Antibody Edits Against a Bradyrhizobium DUF6894 Protein

A surface that mixes carboxylates with nonpolar side chains poses a chemical problem: a binder must cover the greasy parts without stripping water from charges it cannot satisfy. This site on a DUF6894 domain-containing protein from Bradyrhizobium offered such a mixture, spread over helix, strand and loop. The structures and binding effects described here were all computed, and none was measured.

Target sequence: MALYYFDTRDNDYFVPDDIGVEIATFDQVKLAASQAMADFAKDVLPGSVVRILSIEVRDSSGPVLRVVLRFEIEHQLAH

Starting antibody Fv: VH: QVQLVQSGAEVKKPGSSVKVSCKASGGPRTGWFVSWVRQAPGQGLEYLGYIISTYNSANYNEKFKGRVTITADKSTSTAYMELSSLRSEDTAVYYCARGDLYSYYEPSVMAVWGQGTMVTVSS VL: DVVMTQSPLSLPVTLGQPASISCRSSQSLLNSNGNTKLNWFQQRPGQSPRRLIYKASNRSSGVPDRFSGSGSGTDFTLKISRVEAEDVGVYYCMQTVQKPWTFGQGTKLEIK

Modelled complex:
Amino acid sequence: MALYYFDTRDNDYFVPDDIGVEIATFDQVKLAASQAMADFAKDVLPGSVVRILSIEVRDSSGPVLRVVLRFEIEHQLAH
Amino acid sequence: QVQLVQSGAEVKKPGSSVKVSCKASGGPRTGWFVSWVRQAPGQGLEYLGYIISTYNSANYNEKFKGRVTITADKSTSTAYMELSSLRSEDTAVYYCARGDLYSYYEPSVMAVWGQGTMVTVSS
Amino acid sequence: DVVMTQSPLSLPVTLGQPASISCRSSQSLLNSNGNTKLNWFQQRPGQSPRRLIYKASNRSSGVPDRFSGSGSGTDFTLKISRVEAEDVGVYYCMQTVQKPWTFGQGTKLEIK
């Protein structure tokens, strides 16, 4: 088990994780970060046109993983 | 604005278990964080543990390890605390307190509190 | 565990006068992000606690500006610039730098 922090970034807004999560393996860290991104996106993307989200995982030694979602609605005028 | 409503008062025998619920109305349905705190009559506040809904991750005060279980149901925005092997000294008001993980403007620790649930353990 | 020690434990105050509550921790409450993980809570008689101050000095939404927090490291203070009747209750400090999270013993504020 190691302690990881899941910081969030929404365009210019950054929220550091002051709580942390104990996770046994790095594969589980990757799964948790992916799930956190899915939850984050579900809460904030409806109504957005362009948005950049990230989950930035760190441990006591520094950054270990970054998950990025770049969201854009492109208007198509072919009709 | 988030409001927390806890389940009703309980009277229990020593050796039994109690499960208290904490349902949020309002606020994000995902990314919430609930802590549990108790207060014995005339006494101070004592931390029991928390759960982070996003990760289904719980942390417990070691004083209660083995007796306390904290869970979450994201679909109903409800957290639960179960305390087993009850003793008379577990008689207290049990509070839940919630924060939201993704809020830049309002930090996630114990920002909003439930009304409390009185648990009485007597023989 | 981090021990949180409050003083005084009982604080009688005249209406309209200032009040000051001290909280001392057994170790530094500064985390690796540069944040001081100290919170203050108010519990009015018969009510649930409510958060007043987070990160040592930041007022929570809806908290009157007569409440202020200060301090760093291991020594912290909650001040009420002018005590009102509605301020009666018990005040708790709490640290979130190290698990388990711990509270001070509480300070009971009364109007004399």

Antibody residues are marked HC (heavy chain) or LC (light chain), and unmarked residues belong to the target. Numbering runs sequentially along each chain. Each design was made from, and compared with, the current lead, initially the starting Fv.

1. HC T54K and LC N31Y replaced a threonine resting on Ala36 and an asparagine hydrogen-bonded to Asp18. What happened to predicted binding was that it went down sharply. No reliable pose emerged, so contacts could not explain the loss.

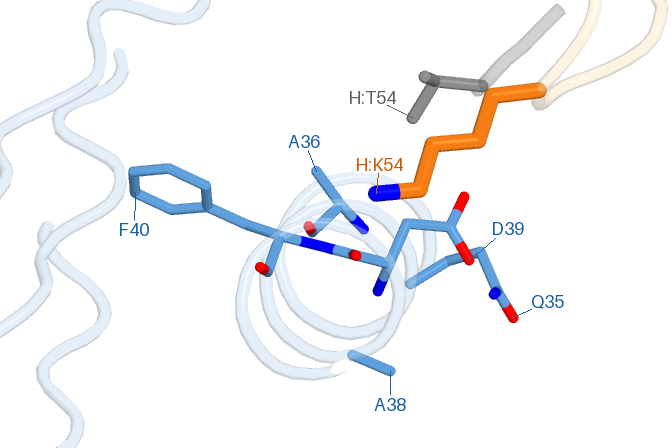
HC T54K is laid onto the earlier pose near Gln35, Ala36 and Asp39, with the old side chain gray, the new one orange and target residues blue. These views use one predicted model apiece and draw its polar contacts as dashes; the text follows the consensus of the predictions, so the two can differ.

2. HC Y50E, HC S108R and LC N35V changed a tyrosine packed against Ile19, a serine grazing Ile19 and an asparagine grazing Asp18. The computed change in binding was a decrease. HC Arg108 reached Ile19, the Pro16 backbone and the Asp17 carboxylate, but HC Glu50 scarcely met Ile19 and LC Val35 found no lasting partner. Trading an aromatic ring for a charge beside nonpolar Ile19 may have outweighed the new salt bridge.

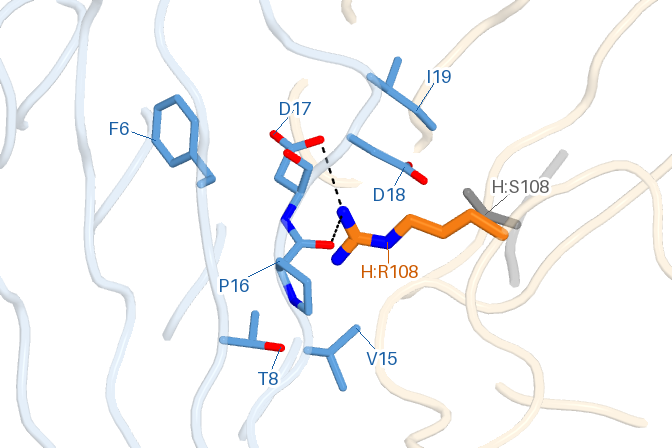
HC S108R is shown with Pro16, Asp17 and Ile19.

3. HC Y104R replaced a ring lying along Tyr13, Phe14 and Val15, and LC K37L replaced a lysine salt-bridged to Asp18. The pair seemed to enhance modelled affinity greatly, and this design became the current lead. HC Arg104 formed a salt bridge with Asp10, despite nearby Arg51, and held Tyr13 through packing and a backbone hydrogen bond. LC Leu37 still lay against Asp18, while HC Tyr102 gained helix contacts. A better overall fit was plausible, but neither edit could be credited alone.

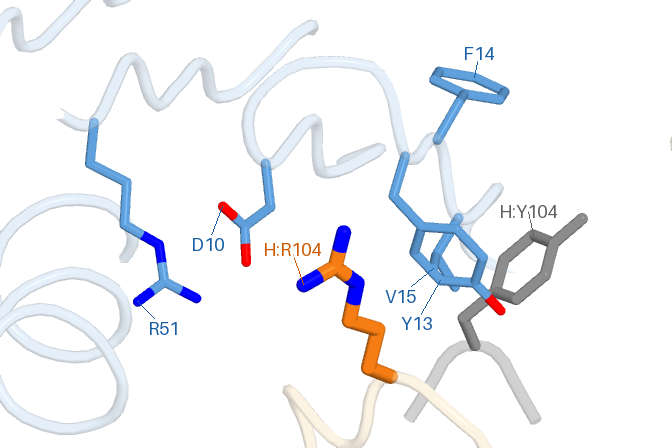
HC Y104R is shown with Asp10, Tyr13 and Arg51.

4. HC T54V and HC R104G removed a hydroxyl now bonded to Asp39 and the side chain engaging Asp10 and Tyr13. Given these edits, predicted binding dropped steeply. HC Val54 touched only Ala36, and HC Gly104 hardly reached Tyr13. Valine has threonine's shape without its hydroxyl, and glycine offers almost no packing surface, so both may have contributed.

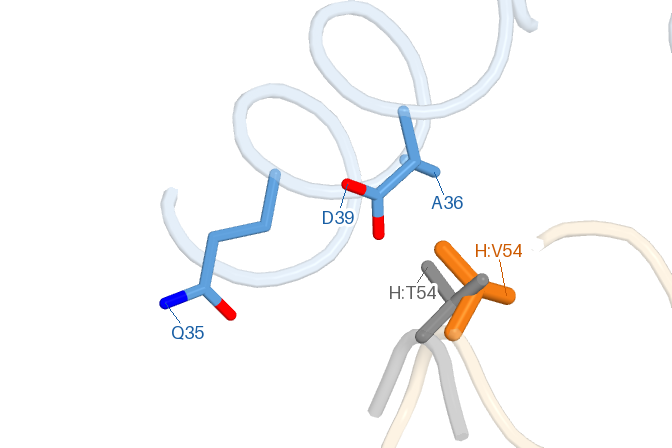
HC T54V is shown with Gln35, Ala36 and Asp39.

5. HC T30K replaced a threonine that touched Asp39 and hydrogen-bonded to Asp43. Predicted binding went up, making this design the current lead. HC Lys30 lay across Asp39, Lys42 and Asp43, and its backbone bonded to Asp43, as did that of HC Arg29. The lysine formed no salt bridge, suggesting that reach and loop placement mattered more than charge.

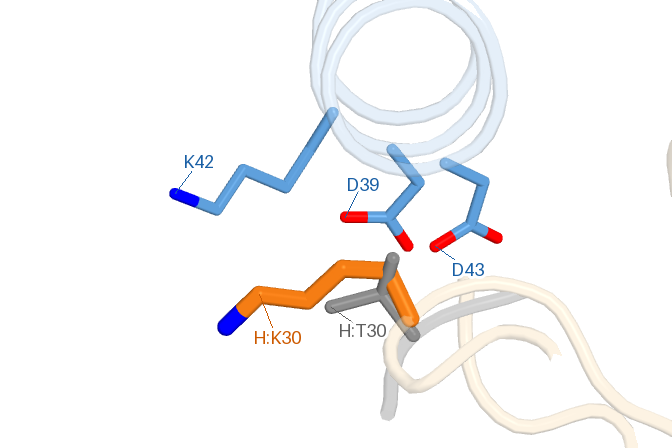
HC T30K is shown with Asp39, Lys42 and Asp43.

6. HC Y105I, LC N31Y and LC N33Q changed a tyrosine resting on Tyr13 and two asparagines bonded to Asp18, the second also to Arg58 and the Asp17 backbone. The computed effect was a decrease in binding. HC Ile105 kept hold of Tyr13, but LC Tyr31 lay against Leu3, Tyr5 and Ser60, and LC Gln33 disengaged. Neighbouring LC residues also lost Asp18, so the larger side chains probably disrupted a close-fitting polar network.

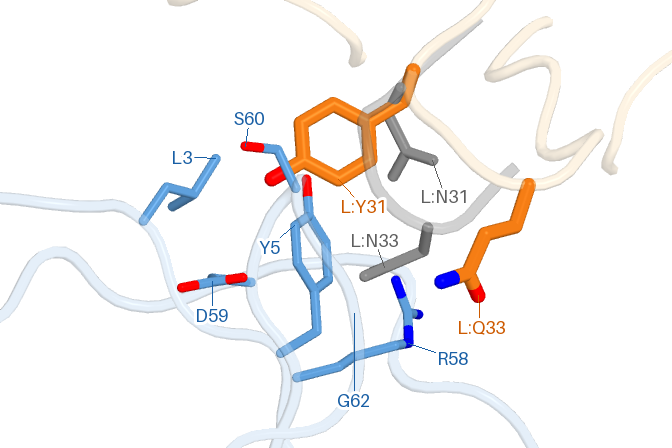
LC N31Y and LC N33Q are shown near Leu3, Tyr5, Arg58 and Ser60, with the old binder laid onto the new pose.

7. HC Y55M replaced a ring nestled among Phe6, Val21, Ala32 and Ala36. The edit seemed to diminish modelled affinity severely. HC Met55 missed Ala36, and the backbone of HC residues 29 to 31 lost its bonds to Asp43. A flexible chain probably braced this nonpolar patch between strands and helix less well than a broad, rigid ring.

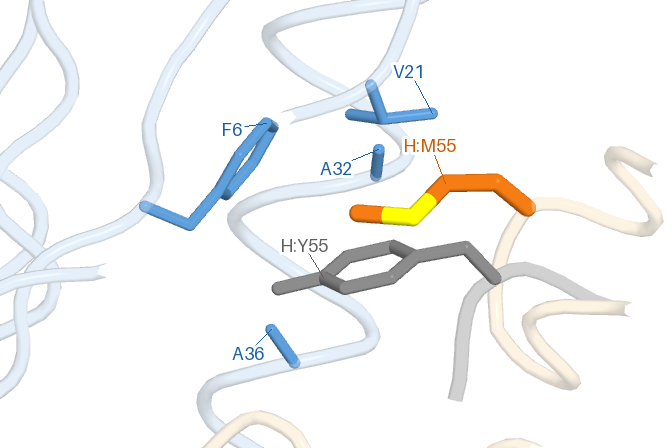
HC Y55M is shown with Phe6, Val21, Ala32 and Ala36.

8. HC K30Q replaced the lysine spanning Asp39, Lys42 and Asp43. Predicted binding stayed about level, and the current lead kept lysine. HC Gln30 made the same contacts, supporting the inference that charge was dispensable here. HC Arg104 also lost its Asp10 salt bridge without evident net cost.

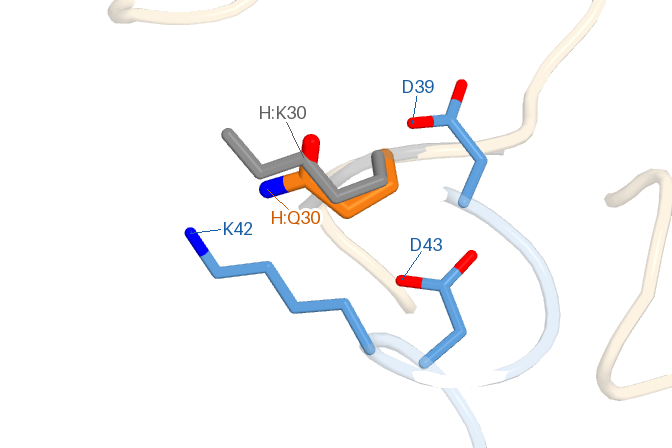
HC K30Q is shown with Asp39, Lys42 and Asp43.

9. HC T54K, this time alone, replaced the threonine fitted against Gln35 and Ala36 and bonded to Asp39. What happened to computed binding was that it went far down. HC Lys54 formed a salt bridge with Asp39 but left Ala36, and HC residues 28 to 30 lost helix contacts. The position apparently needed a compact side chain more than a complementary charge.

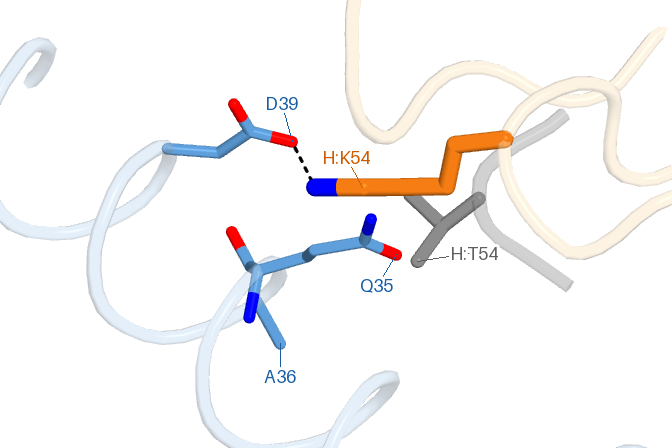
HC T54K is shown near Gln35, Ala36 and Asp39, with the old binder laid onto the new pose.

10. HC R104P replaced the arginine contacting Asp10 and Tyr13. The predicted change in binding was a large decrease. The pose shifted, HC Pro104 met Phe40 instead, and backbone bonds to Asp43 were lost. Proline restricts the backbone and lacks an amide hydrogen, which may have kept this loop from lying along the target strand.

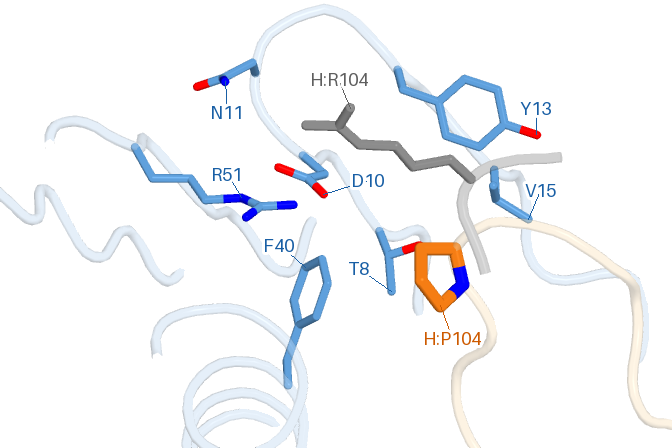
HC R104P is shown with Asp10, Tyr13 and Phe40.

11. HC K30I, HC Y55F and HC Y102F changed the lysine on the helix, the tyrosine in the Phe6 patch and a tyrosine touching Thr8, Asp39 and Phe40. Together they seemed to diminish computed affinity. Both phenylalanines preserved the old packing, but HC Ile30 no longer rested against Asp43, and HC Arg29 lost its bond there. Either isoleucine's branching or the missing hydroxyls could have been responsible.

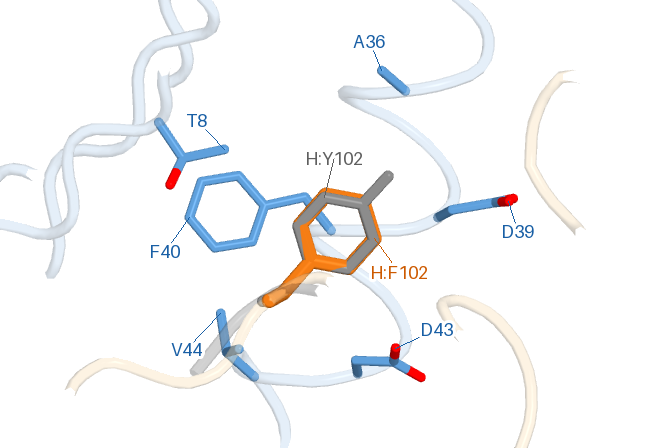
HC Y102F is shown with Thr8, Asp39, Phe40 and Asp43.

12. HC K30T and HC R104P replaced the lysine spanning Asp39, Lys42 and Asp43 and the arginine on Asp10 and Tyr13. Given both, expected binding dropped sharply. HC Thr30 bonded to Asp43 and the Asp39 backbone, but its neighbours released Asp43, and HC Pro104 touched only Val15. The loss agreed with the separate comparisons in designs 5 and 10.

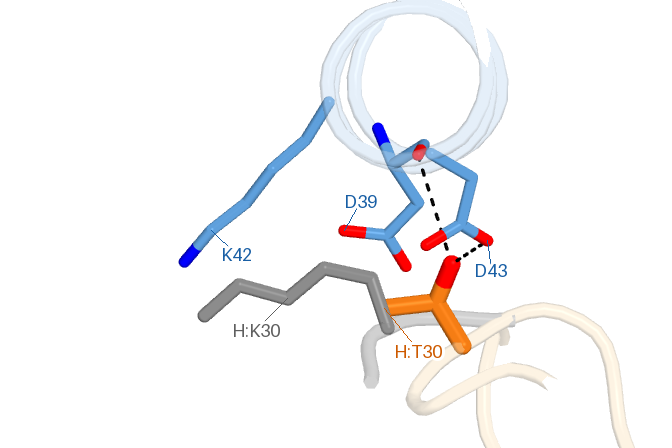
HC K30T is shown with Asp39, Lys42 and Asp43.

13. HC K30T and HC Y105E replaced the same lysine and the tyrosine resting on Tyr13. Predicted binding went down steeply. HC Thr30 again bonded to the helix while its neighbours let go, and HC Glu105 made no stable contact. Exchanging a ring for a carboxylate near an acidic surface probably added to the cost of threonine.

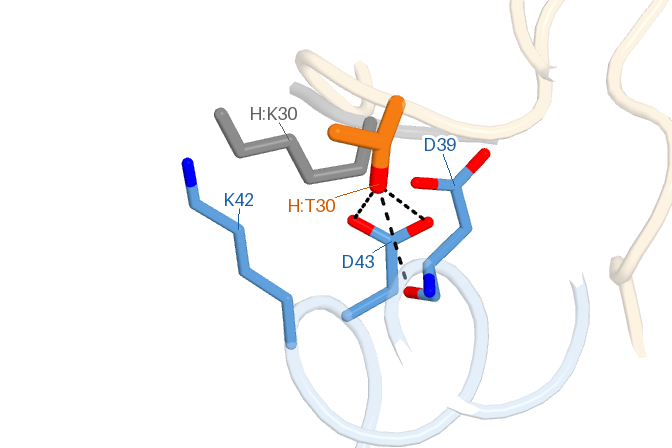
HC K30T is drawn beside Asp39, Lys42 and Asp43.

14. HC P28A, HC R29K and HC F33S changed two residues contacting Asp43 and a phenylalanine lying on Ile19. The computed change in binding was essentially none, and the current lead stood. HC Ala28 only brushed Asp43, HC Lys29 bonded to that residue's backbone, and HC Ser33 lost Ile19. The phenylalanine's contact appeared expendable, unless the other edits compensated.

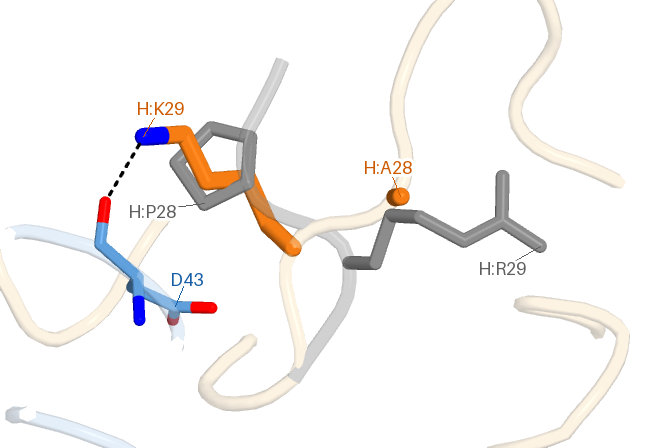
HC R29K and HC P28A are shown with Asp43.

15. HC F33L, HC S108P and LC N35H replaced that phenylalanine, a serine with no regular partner and an asparagine now bonded to Asp18. They seemed to enhance predicted affinity, and this design became the current lead. LC His35 kept the Asp18 bond and added packing against Pro16, while HC Leu33 and HC Pro108 merely grazed Ile19. Histidine's polar ring may have helped, as may loop stiffening by proline, but the contributions were not separated.

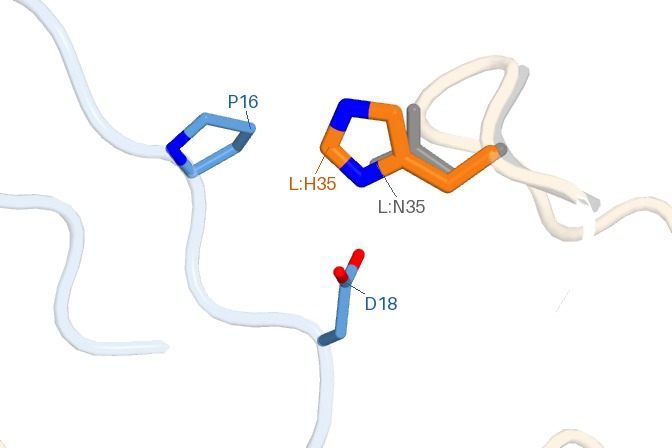
LC N35H is shown with Pro16 and Asp18.

16. LC H35S replaced the histidine on Pro16 and Asp18. Modelled binding stayed roughly level, and the current lead kept histidine. LC Ser35 retained only the Asp18 hydrogen bond, suggesting that the ring's packing was not essential to the preceding gain.

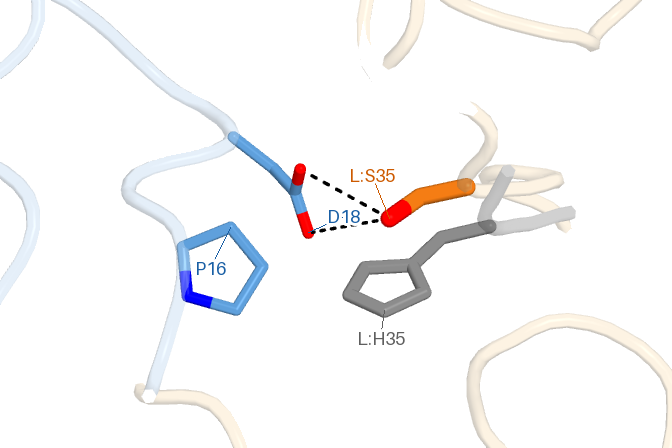
LC H35S is shown with Pro16 and Asp18.

17. HC R29K replaced an arginine that now lay against Asp43 and bonded to its backbone. Predicted binding more or less stayed put, and the edit was not carried forward. HC Lys29 kept the packing without the bond, which therefore probably contributed little.

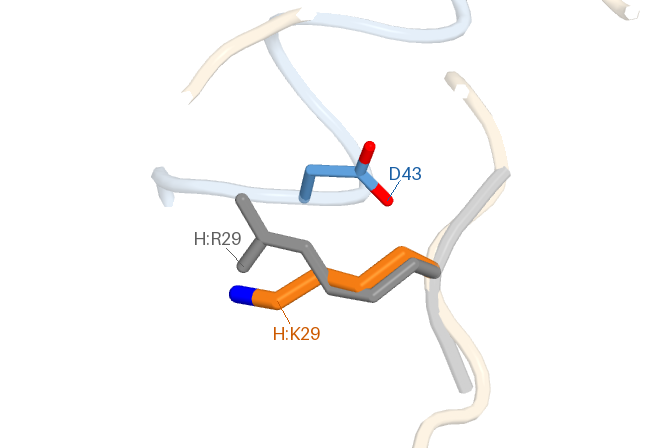
HC R29K is shown with Asp43.

Design 15 was the best overall, with predicted binding far above that of the start. It carried HC T30K, HC F33L, HC Y104R, HC S108P, LC N35H and LC K37L, and its interface was modelled with confidence.

Final antibody Fv: VH: QVQLVQSGAEVKKPGSSVKVSCKASGGPRKGWLVSWVRQAPGQGLEYLGYIISTYNSANYNEKFKGRVTITADKSTSTAYMELSSLRSEDTAVYYCARGDLYSRYEPPVMAVWGQGTMVTVSS VL: DVVMTQSPLSLPVTLGQPASISCRSSQSLLNSNGHTLLNWFQQRPGQSPRRLIYKASNRSSGVPDRFSGSGSGTDFTLKISRVEAEDVGVYYCMQTVQKPWTFGQGTKLEIK

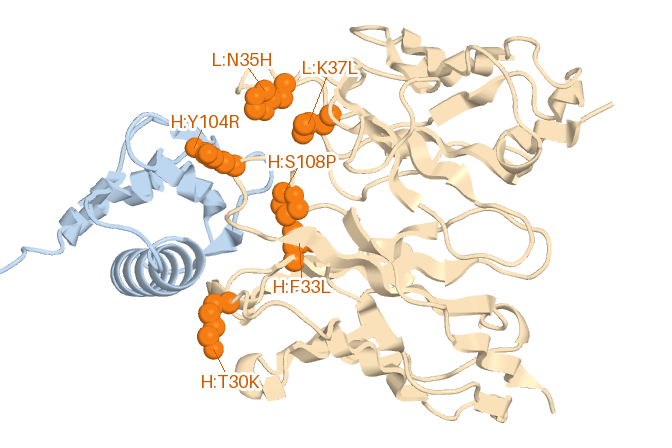
The whole final complex is shown with the target pale blue, the binder pale orange and side chains that differ from the start as orange spheres.

Along the target helix, the predictions favored a compact hydrogen-bonding threonine at HC 54, an aromatic ring at HC 55, and a long, unbranched lysine or glutamine at HC 30, with the surrounding backbone bonded to Asp43. Over the strands, they favored designs with HC Tyr102 between Thr8 and Phe40 and HC Arg104 on Tyr13, although arginine's advantage over tyrosine was seen only alongside LC Leu37. At the target loop, the preferred designs kept HC Tyr50 on Ile19 and surrounded Asp18 with hydrogen-bond donors: short asparagines at LC 31 and LC 33, and histidine or serine at LC 35.

The predictions argued directly against lysine at HC 54, methionine at HC 55 and proline at HC 104. From combined edits only, they also disfavored glutamate at HC 50 or HC 105, valine at HC 54 with glycine at HC 104, and added bulk at LC 31 and LC 33. Acidic as this site was, they favored close packing and well-placed hydrogen bonds more consistently than added salt bridges.